**Fitting a nanobody to a greasy patch on a PIN domain-containing protein**

The chemical problem here was a surface that was mostly grease, with polar features at its edges. The target was a PIN domain-containing protein from Actinomycetes. Its helices offered Ala40, Ala41, Ile43, Val44, Leu56 and Leu60, and a neighboring strand offered Val64 and Val65. Close by sat the negatively charged Glu66, the small polar Ser61, and backbone groups able to hydrogen-bond. A binder had to cover the grease snugly and still satisfy the polar groups.

Target sequence: MSGTWVLDSEALSLYLRGDRAMTARLAVASKRDVRVITSAATIVEADPQGAHTARLAWALSRLVVEPVTKETAKEAITRMKDSGRTGGHKYALDAIVAATARAAQPPVTVLTSDLDDLKPLCGKQVEVRQV

The binder was a nanobody, and every mutation below was made in it. Its residues are numbered sequentially along the chain, not by an antibody scheme.

Starting nanobody sequence: QVQLVESGGGSVQAGGSLRLSCAASGYTGNILLIAWFRQAPGKGDERVAVILTSLGITNYADSVKGRFTISQDNAKNTVYLQMNSLKPEDTALYYCASLYKLPSGGAELNWGQGTQVTVSS

The two are predicted to dock like this:
Amino acid sequence: MSGTWVLDSEALSLYLRGDRAMTARLAVASKRDVRVITSAATIVEADPQGAHTARLAWALSRLVVEPVTKETAKEAITRMKDSGRTGGHKYALDAIVAATARAAQPPVTVLTSDLDDLKPLCGKQVEVRQV
Amino acid sequence: QVQLVESGGGSVQAGGSLRLSCAASGYTGNILLIAWFRQAPGKGDERVAVILTSLGITNYADSVKGRFTISQDNAKNTVYLQMNSLKPEDTALYYCASLYKLPSGGAELNWGQGTQVTVSS
């Protein structure tokens, strides 16, 4: 029953700030042996002050952090084109999240605050869940 | 043991330039990103520039866009911060941090000691 959850920048930001619901979700993931992944690019967006800290170090030790590779970037470009989503820095970051999810071990769920942005990029093979 | 060492700080008059270096050693795996931070007197830390090292993708704070450039030399495990058109408000302790991927799949955040930059009018 193992699977993968992928955090977008908003989901990661909630976790870093100690949001109770997000903390509980990740405790459930741990209990179920779900691998929780975030992209290195997401860390840049989720903590724009960069100031922090024991909480960030603790969170990073509990997550799988994926690099942005040439393969990830190529897939992200493809997802933006195929879904008709171009322009804006948010589309590029969301596309990297989607590419990361599409390469992860299924079943894959992306946790996001914005289903409308992520669902088209992720495609049908990835569940997208609002947090 | 991962270590980050900054150099290139000093005093300069407003309008001048400095180039900071962040040399990284002791890595046994992949560096995911390197960032430059600064801490001005009486203020919190500010992340001024980031590079995602695998593709060289960069990000800058609004306060330094157009004046600062982050770059990397992968052969030397060194990241540079070119600071042009310096202003007195750029006076701060500048330090770098690295996010380094662990074999476990997680990451470790490492900090340098910092190098002082002073910009006088």

Everything said here about structure and binding was computed, and none of it was measured. Each mutant was built on the best design so far and replaced it only if it was predicted to bind better.

Mutant 1 combined Thr28 to Ile, in CDR1, with Gly106 to Thr, in CDR3. Thr28 had no steady contact with the target, and Gly106 only grazed the target's Leu60 and Leu63. What the pair did to predicted binding was strengthen it, so both mutations were kept. Thr106 now rested against the target's Ser61 and Arg62, while the binder's Val50 picked up Val44. Ile28 still touched nothing. The side chain gained at 106 may have helped fill the interface, but the two mutations were not separated.

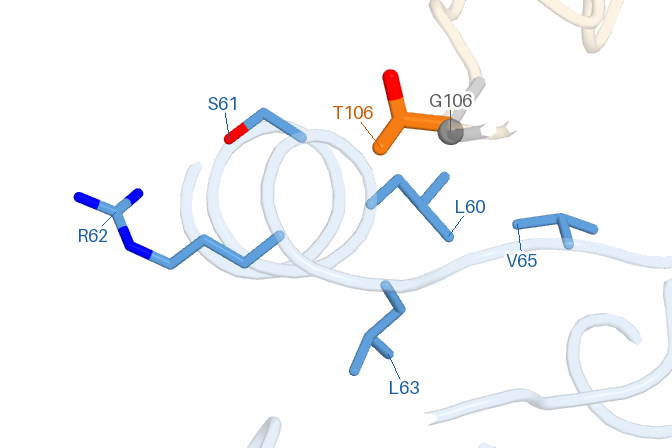
Gly106 to Thr, with the old side chain in gray, the new one in orange, and the target's Leu60, Ser61, Arg62, Leu63 and Val65 in blue. These views use one predicted model apiece and draw its polar contacts as dashes; the description keeps to bonds found in a majority of the models.

Mutant 2 combined Leu32 to Tyr, in CDR1, with Lys101 to Arg, in CDR3. Leu32 had packed against the target's Val65 and Pro67. Lys101 had hydrogen-bonded to the backbone of Val65 and paired with the acid of Glu66. The two mutations left the binder's modelled hold on the target much tighter than that of the best design so far, and both were carried forward. Tyr32 added Ala40 to its packing and hydrogen-bonded to the backbone of Val65, which a leucine side chain cannot do. Arg101, oddly, had no steady contact. Several neighbors also shifted, so the credit stayed shared.

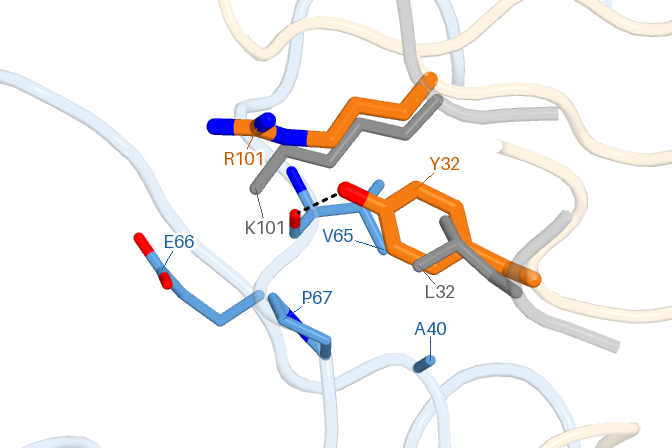
Leu32 to Tyr and Lys101 to Arg, with the target's Ala40, Val65, Glu66 and Pro67.

Mutant 3 combined Leu52 to Gly, in CDR2, with Ala107 to Glu, in CDR3. Leu52 had covered the target's Ala40, Ala41, Val44 and Val68, and Ala107 had sat on Val65. Together they seemed, in the predictions, to diminish affinity severely, and neither was kept. The model could not settle on a placement for this mutant, so there were no new contacts to read. A likely reason is that one mutation removed a greasy side chain and the other put a charge beside grease, though their shares are unknown.

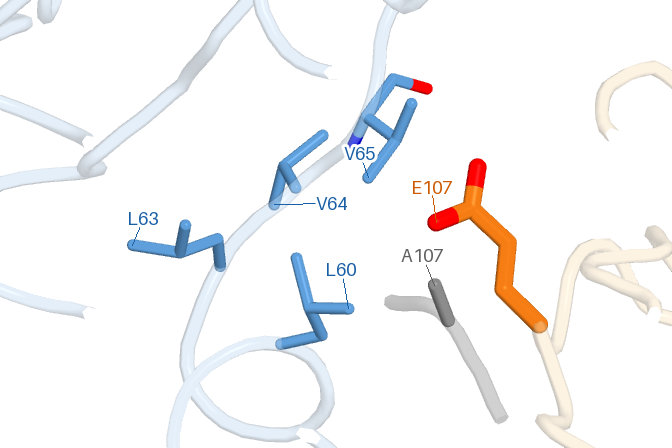
Ala107 to Glu, laid onto the earlier design's pose, with the target's Leu60, Leu63, Val64 and Val65.

Mutant 4 combined Asn59 to Met, in CDR2, with Leu109 to Tyr, in CDR3. The Asn59 side chain had hydrogen-bonded to the backbone of the target's Val44 and packed there too. Leu109 had lain on Leu56, Ala57 and Leu60. With both in place, predicted binding was far weaker than for the best design so far, which stood unchanged. Met59 kept its packing on Val44 but lost the hydrogen bond, as a side chain without a polar group to offer would. Tyr109 met Ile43, Leu56 and Leu60, and the whole binder shifted. Which mutation did more harm was unclear.

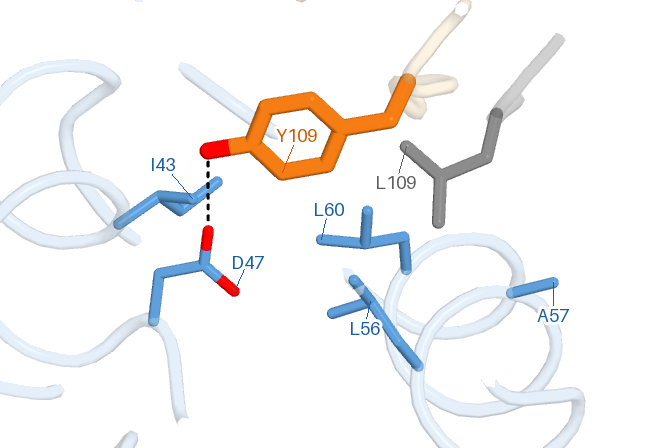
Leu109 to Tyr, with the target's Ile43, Asp47, Leu56, Ala57 and Leu60.

Mutant 5 carried one mutation, Ala107 to Ile, in CDR3. Ala107 had packed on the target's Val65. What the change did to binding, by prediction, was weaken it greatly, and it was dropped. Again no reliable placement emerged. Isoleucine is as greasy as its surroundings, so the likelier trouble was its size.

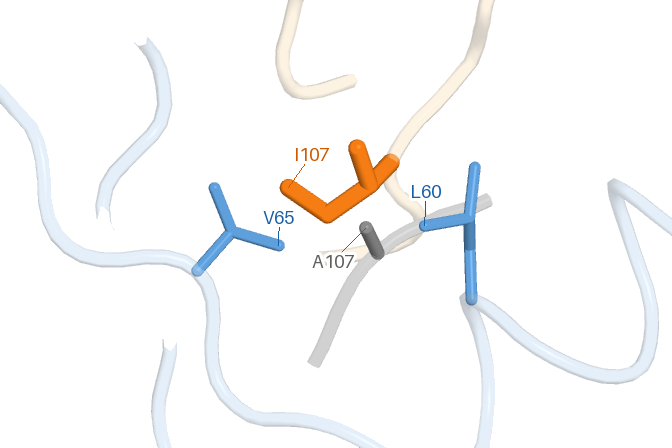
Ala107 to Ile, with the target's Leu60 and Val65.

Mutant 6 went the other way at the same place, Ala107 to Gly, starting from that same contact with the target's Val65. It left the binder's predicted hold tighter than before, and it became part of the best design so far. The backbone of Gly107 now hydrogen-bonded with the backbone of the target's Leu60 and Ser61. Nearby, the binder's Leu99 gained Val65 while losing Ile43, and Thr106 packed on Ser61. With no side chain in the way, the loop could probably sit closer.

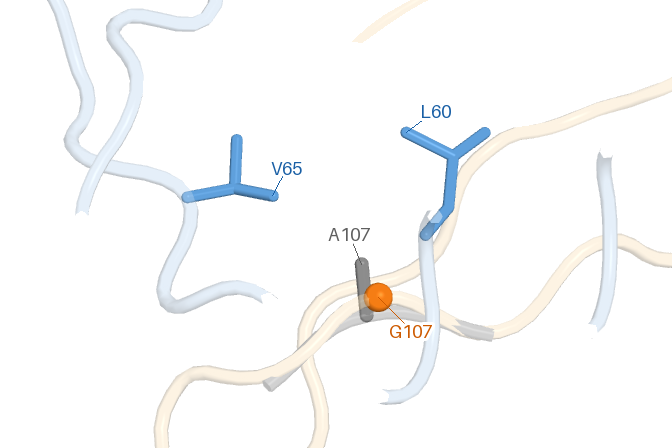
Ala107 to Gly, with the target's Leu60 and Val65.

Mutant 7 combined Tyr32 to Ala, in CDR1, with Thr106 to Ile, in CDR3. Tyr32 had packed on the target's Ala40, Val65 and Pro67 and hydrogen-bonded to the backbone of Val65. Thr106 had touched Ser61, Leu63 and Val64. The pair seemed to diminish computed affinity by a wide margin, and it was set aside. Ala32 reached nothing steadily, and Ile106 kept only Ser61 and Val64. Both of Gly107's backbone hydrogen bonds disappeared as well. Alanine was probably too short to replace tyrosine, but the share due to Ile106 could not be told.

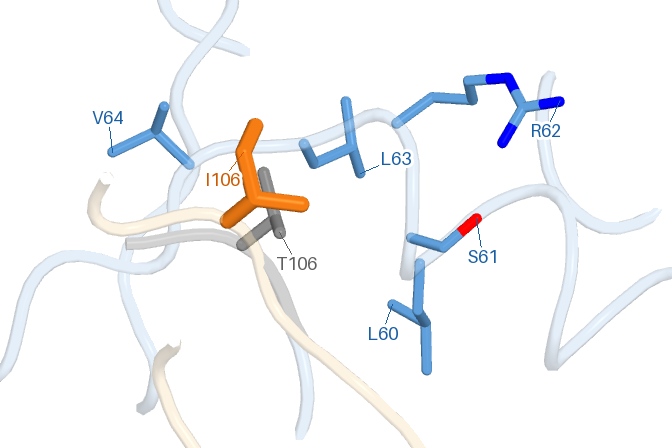
Thr106 to Ile, with the target's Leu60, Ser61, Arg62, Leu63 and Val64.

Mutant 8 combined Leu99 to Ile with Thr106 to Gln, both in CDR3. Leu99 had packed on the target's Leu60 and Val65, and Thr106 on Ser61, Leu63 and Val64. With these in place, binding was predicted to be weaker than for the best design so far, which was retained. Ile99 swapped Val65 for Ile43. Gln106 gained a hydrogen bond to the backbone of Ser61 but gave up Leu63 and Val64. The new polar contact perhaps did not repay the lost greasy ones.

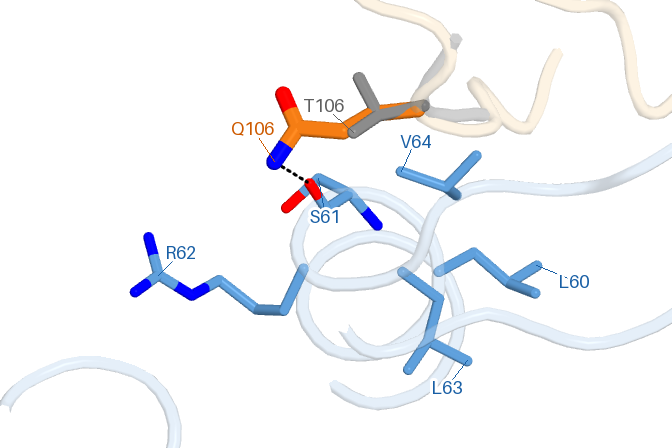
Thr106 to Gln, with the target's Leu60, Ser61, Arg62, Leu63 and Val64.

Mutant 9 combined Gly105 to Ala with Gly107 to Glu, both in CDR3. Both glycines had worked through their backbones, Gly105 hydrogen-bonding with Val65 of the target and Gly107 with Leu60 and Ser61. What the two did to predicted binding was weaken it drastically, and they were not kept. No dependable pose was found. Side chains had been added where the loop ran close to the target, which may have pushed it away, but the pair cannot be split.

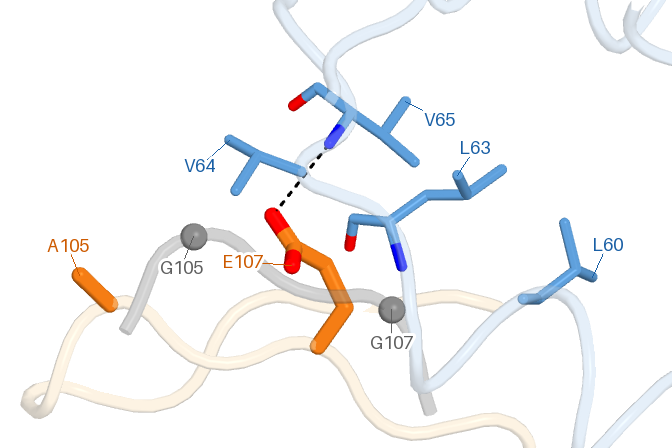
Gly107 to Glu and Gly105 to Ala, with the target's Leu60, Leu63, Val64 and Val65.

Mutant 10 tested position 107 alone, Gly107 to Gln, against the same backbone bonds to the target's Leu60 and Ser61. It left the modelled hold far looser, and the best design so far did not change. Yet Gln107 made plenty of contacts: hydrogen bonds to the backbone of Leu60, Leu63 and Val65, and packing on Val64 and Val65. The cost showed in its neighbors. Leu99 lost Leu60, Gly105 lost its backbone bond with Val65, and Thr106 lost Ser61. The larger side chain had probably displaced the loop.

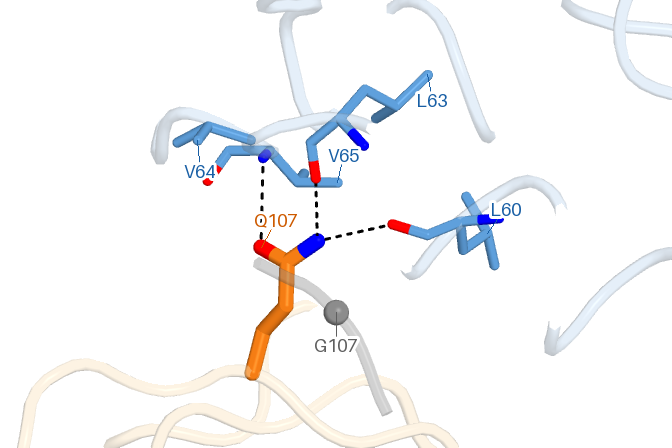
Gly107 to Gln, with the target's Leu60, Leu63, Val64 and Val65.

Mutant 11 combined Val50 to Leu with Leu52 to Phe, both in CDR2. Val50 had packed on the target's Val44, and Leu52 on Ala40, Ala41 and Val44. Together they seemed to diminish predicted affinity heavily, and both were discarded. The model gave no trustworthy pose. Both replacements were greasy but larger, so crowding is a fair guess.

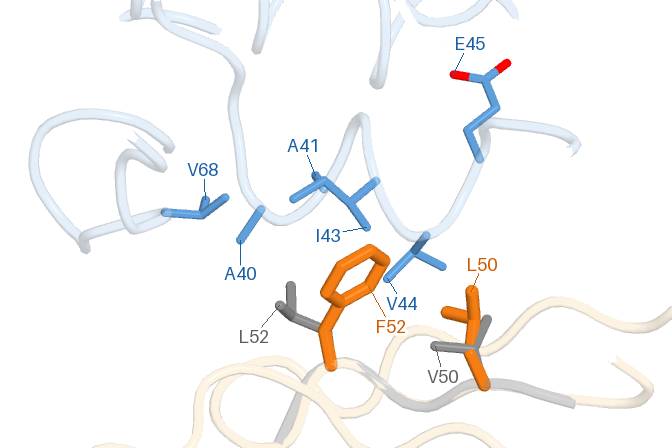
Leu52 to Phe and Val50 to Leu, laid onto the earlier design's pose, with the target's Ala40, Ala41, Ile43, Val44, Glu45 and Val68.

Mutant 12 was Thr106 to Trp, in CDR3, replacing a residue that touched the target's Ser61, Leu63 and Val64. With Trp106 in place, predicted binding was far weaker than for the best design so far, which carried on as before. Once more no placement could be relied on. Tryptophan was probably just too bulky for a spot that threonine had filled.

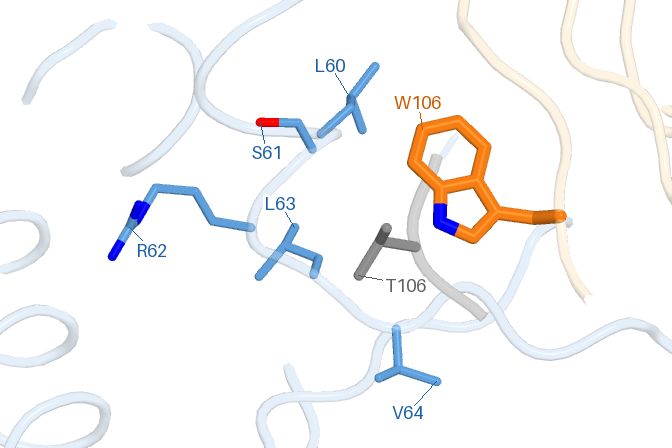
Thr106 to Trp, laid onto the earlier design's pose, with the target's Leu60, Ser61, Arg62, Leu63 and Val64.

Mutant 13 combined Leu33 to Asn, in CDR1, with Ile57 to Met, in CDR2. Leu33 had packed on the target's Ile43, and Ile57 had come only marginally near Val44. What the pair did to predicted binding was leave it about as it was, so neither was adopted. Asn33 hydrogen-bonded to the backbone of Ala40, and Met57 reached Ala41, Val44 and Leu93. Leu99 gained Ile43 while Leu52 lost Val44. Gains and losses may have balanced, and one mutation could have masked the other.

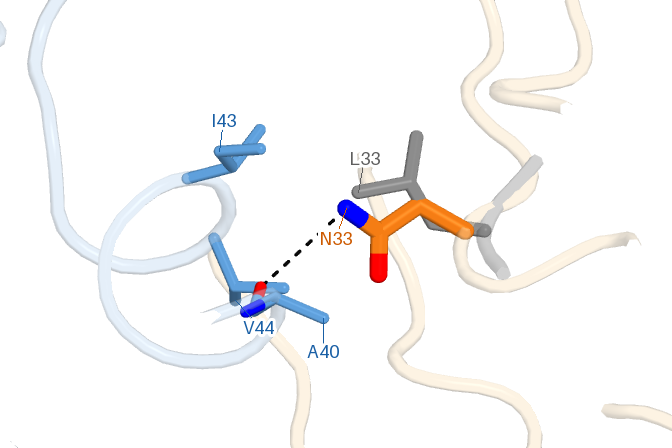
Leu33 to Asn, with the target's Ala40, Ile43 and Val44.

Mutant 14 combined Tyr32 to Leu, in CDR1, with Asn59 to Tyr, in CDR2. Tyr32 still held the target's Ala40, Val65 and Pro67, with its hydrogen bond to the backbone of Val65. Asn59 packed on Val44 and hydrogen-bonded to its backbone. The two left the predicted hold looser than before, and they were not kept. Leu32 kept Ala40 and Val65, and Tyr59 packed on Val44 and Glu45, but both hydrogen bonds were gone. Arg101, meanwhile, now paired with Glu66 and packed on Pro67. Losing the polar contacts may have outweighed that gain.

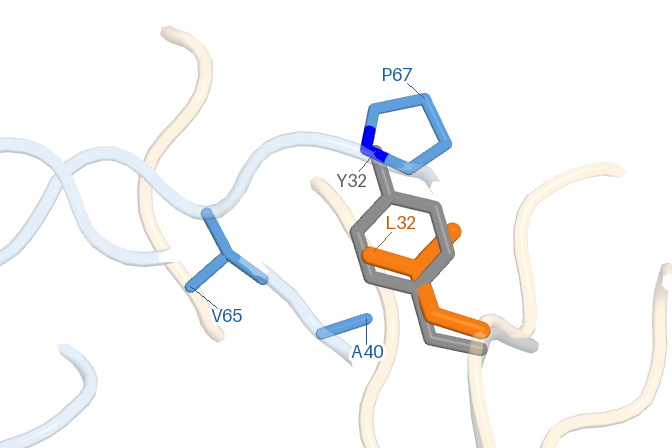
Tyr32 to Leu, with the target's Ala40, Val65 and Pro67.

Mutant 15 was Leu33 to Val alone, in CDR1, at the residue that packed on the target's Ile43. It seemed to leave computed affinity intact, so the best design so far remained. Val33 packed on Val44 instead, and Leu99 took up Ile43. Against that, Leu52 lost Val44 and Gly107 lost its bond with Ser61. One greasy side chain had replaced another, which fits a small net effect.

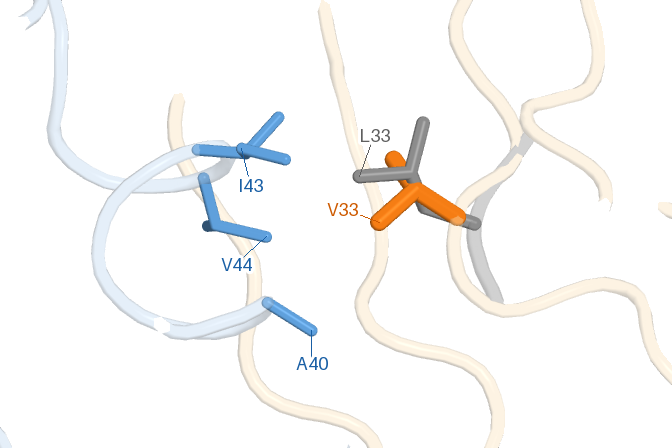
Leu33 to Val, with the target's Ala40, Ile43 and Val44.

Mutant 16 combined Val50 to Arg, in CDR2, with Leu99 to Phe, in CDR3. Val50 had packed on the target's Val44, and Leu99 on Leu60 and Val65. With both in place, binding was predicted to be far weaker than for the best design so far, and neither went forward. No pose held up. A positive charge facing grease was a plausible culprit, but Phe99 could have contributed.

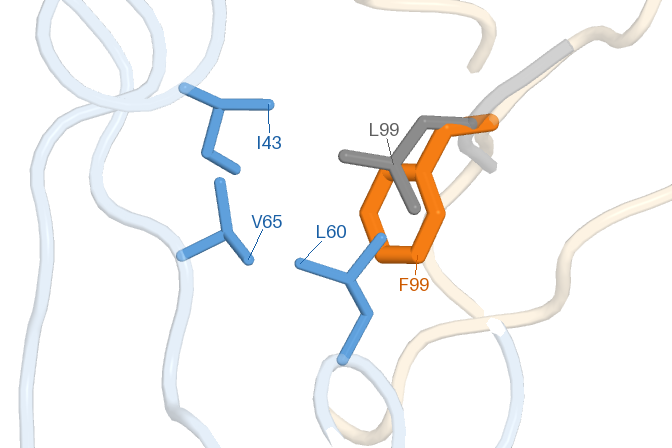
Leu99 to Phe, laid onto the earlier design's pose, with the target's Ile43, Leu60 and Val65.

Mutant 17 was Gly29 to Pro, in CDR1, at a residue with no steady contact with the target. What it did to predicted binding was leave it essentially unchanged, and it was not taken up. Pro29 touched nothing either. The one difference was that Leu52 lost Ala41. A small effect is what one would expect so far from the contacts.

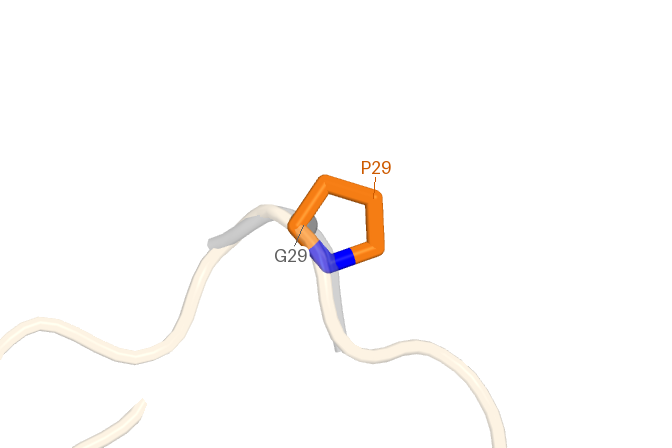
Gly29 to Pro, with no target residue close enough to be drawn.

Mutant 18 combined Tyr32 to Leu with Leu33 to Val, both in CDR1. Tyr32 had its packing on the target's Ala40, Val65 and Pro67 and its bond to the backbone of Val65, and Leu33 had Ile43. The pair left the predicted hold tighter than that of the best design so far, and it took over that title. Leu32 kept all three packing contacts, Val33 moved to Val44, and Leu99 gained Ile43. Arg101 again paired with Glu66 and packed on Pro67. Since Val33 alone had changed little, Leu32 probably mattered in this company, perhaps by letting the opposite charges meet.

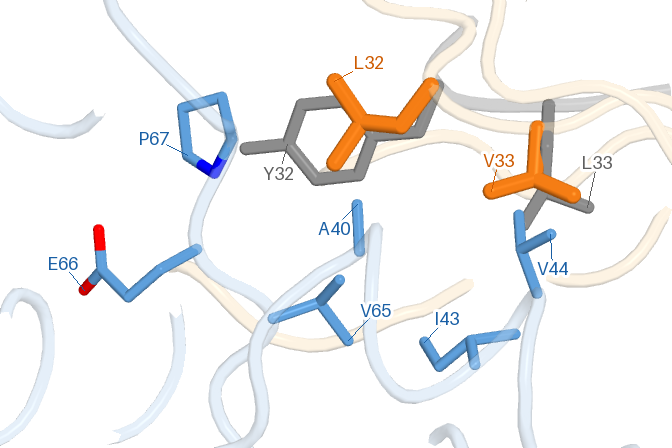
Tyr32 to Leu and Leu33 to Val, with the target's Ala40, Ile43, Val44, Val65, Glu66 and Pro67.

That last mutant was the overall best, and it was predicted to bind far better than the starting nanobody. It differed from the start by Ile28, Val33, Arg101, Thr106 and Gly107, with position 32 back at leucine.

Final nanobody sequence: QVQLVESGGGSVQAGGSLRLSCAASGYIGNILVIAWFRQAPGKGDERVAVILTSLGITNYADSVKGRFTISQDNAKNTVYLQMNSLKPEDTALYYCASLYRLPSGTGELNWGQGTQVTVSS

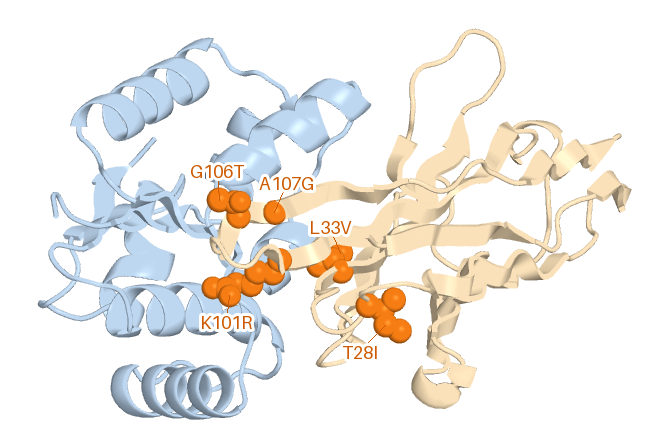
The whole final complex, with the target in pale blue, the binder in pale orange, and the side chains that differ from the start as orange spheres.

So what did this target want from a binder? The predictions favored medium-sized greasy side chains over the patch: Leu32, Val33, Val50, Leu52, Leu99 and Leu109. Position 33 was forgiving. Changes at 50, 52, 99 and 109 all came with losses, but always in pairs, so how strict each position is remains open. Asn59 suited the backbone of the target's Val44, and both mutants that replaced it fared worse, again with partners. Arg101 offered a positive charge to Glu66, although that contact appeared only when Leu32 was beside it.

The clearest lesson concerned position 107, where single mutations favored glycine over alanine, and disfavored isoleucine and glutamine. Here the backbone did the work, and side chains seemed to get in its way. Next to it, Thr106 served well and tryptophan was far too much. Gly105 also bonded through its backbone and is best left alone, though its only test was a shared one. What the predictions advise against is bulk in the tight stretch of CDR3, charge set against the grease, and judging a mutation by its own new contacts without checking what its neighbors lost.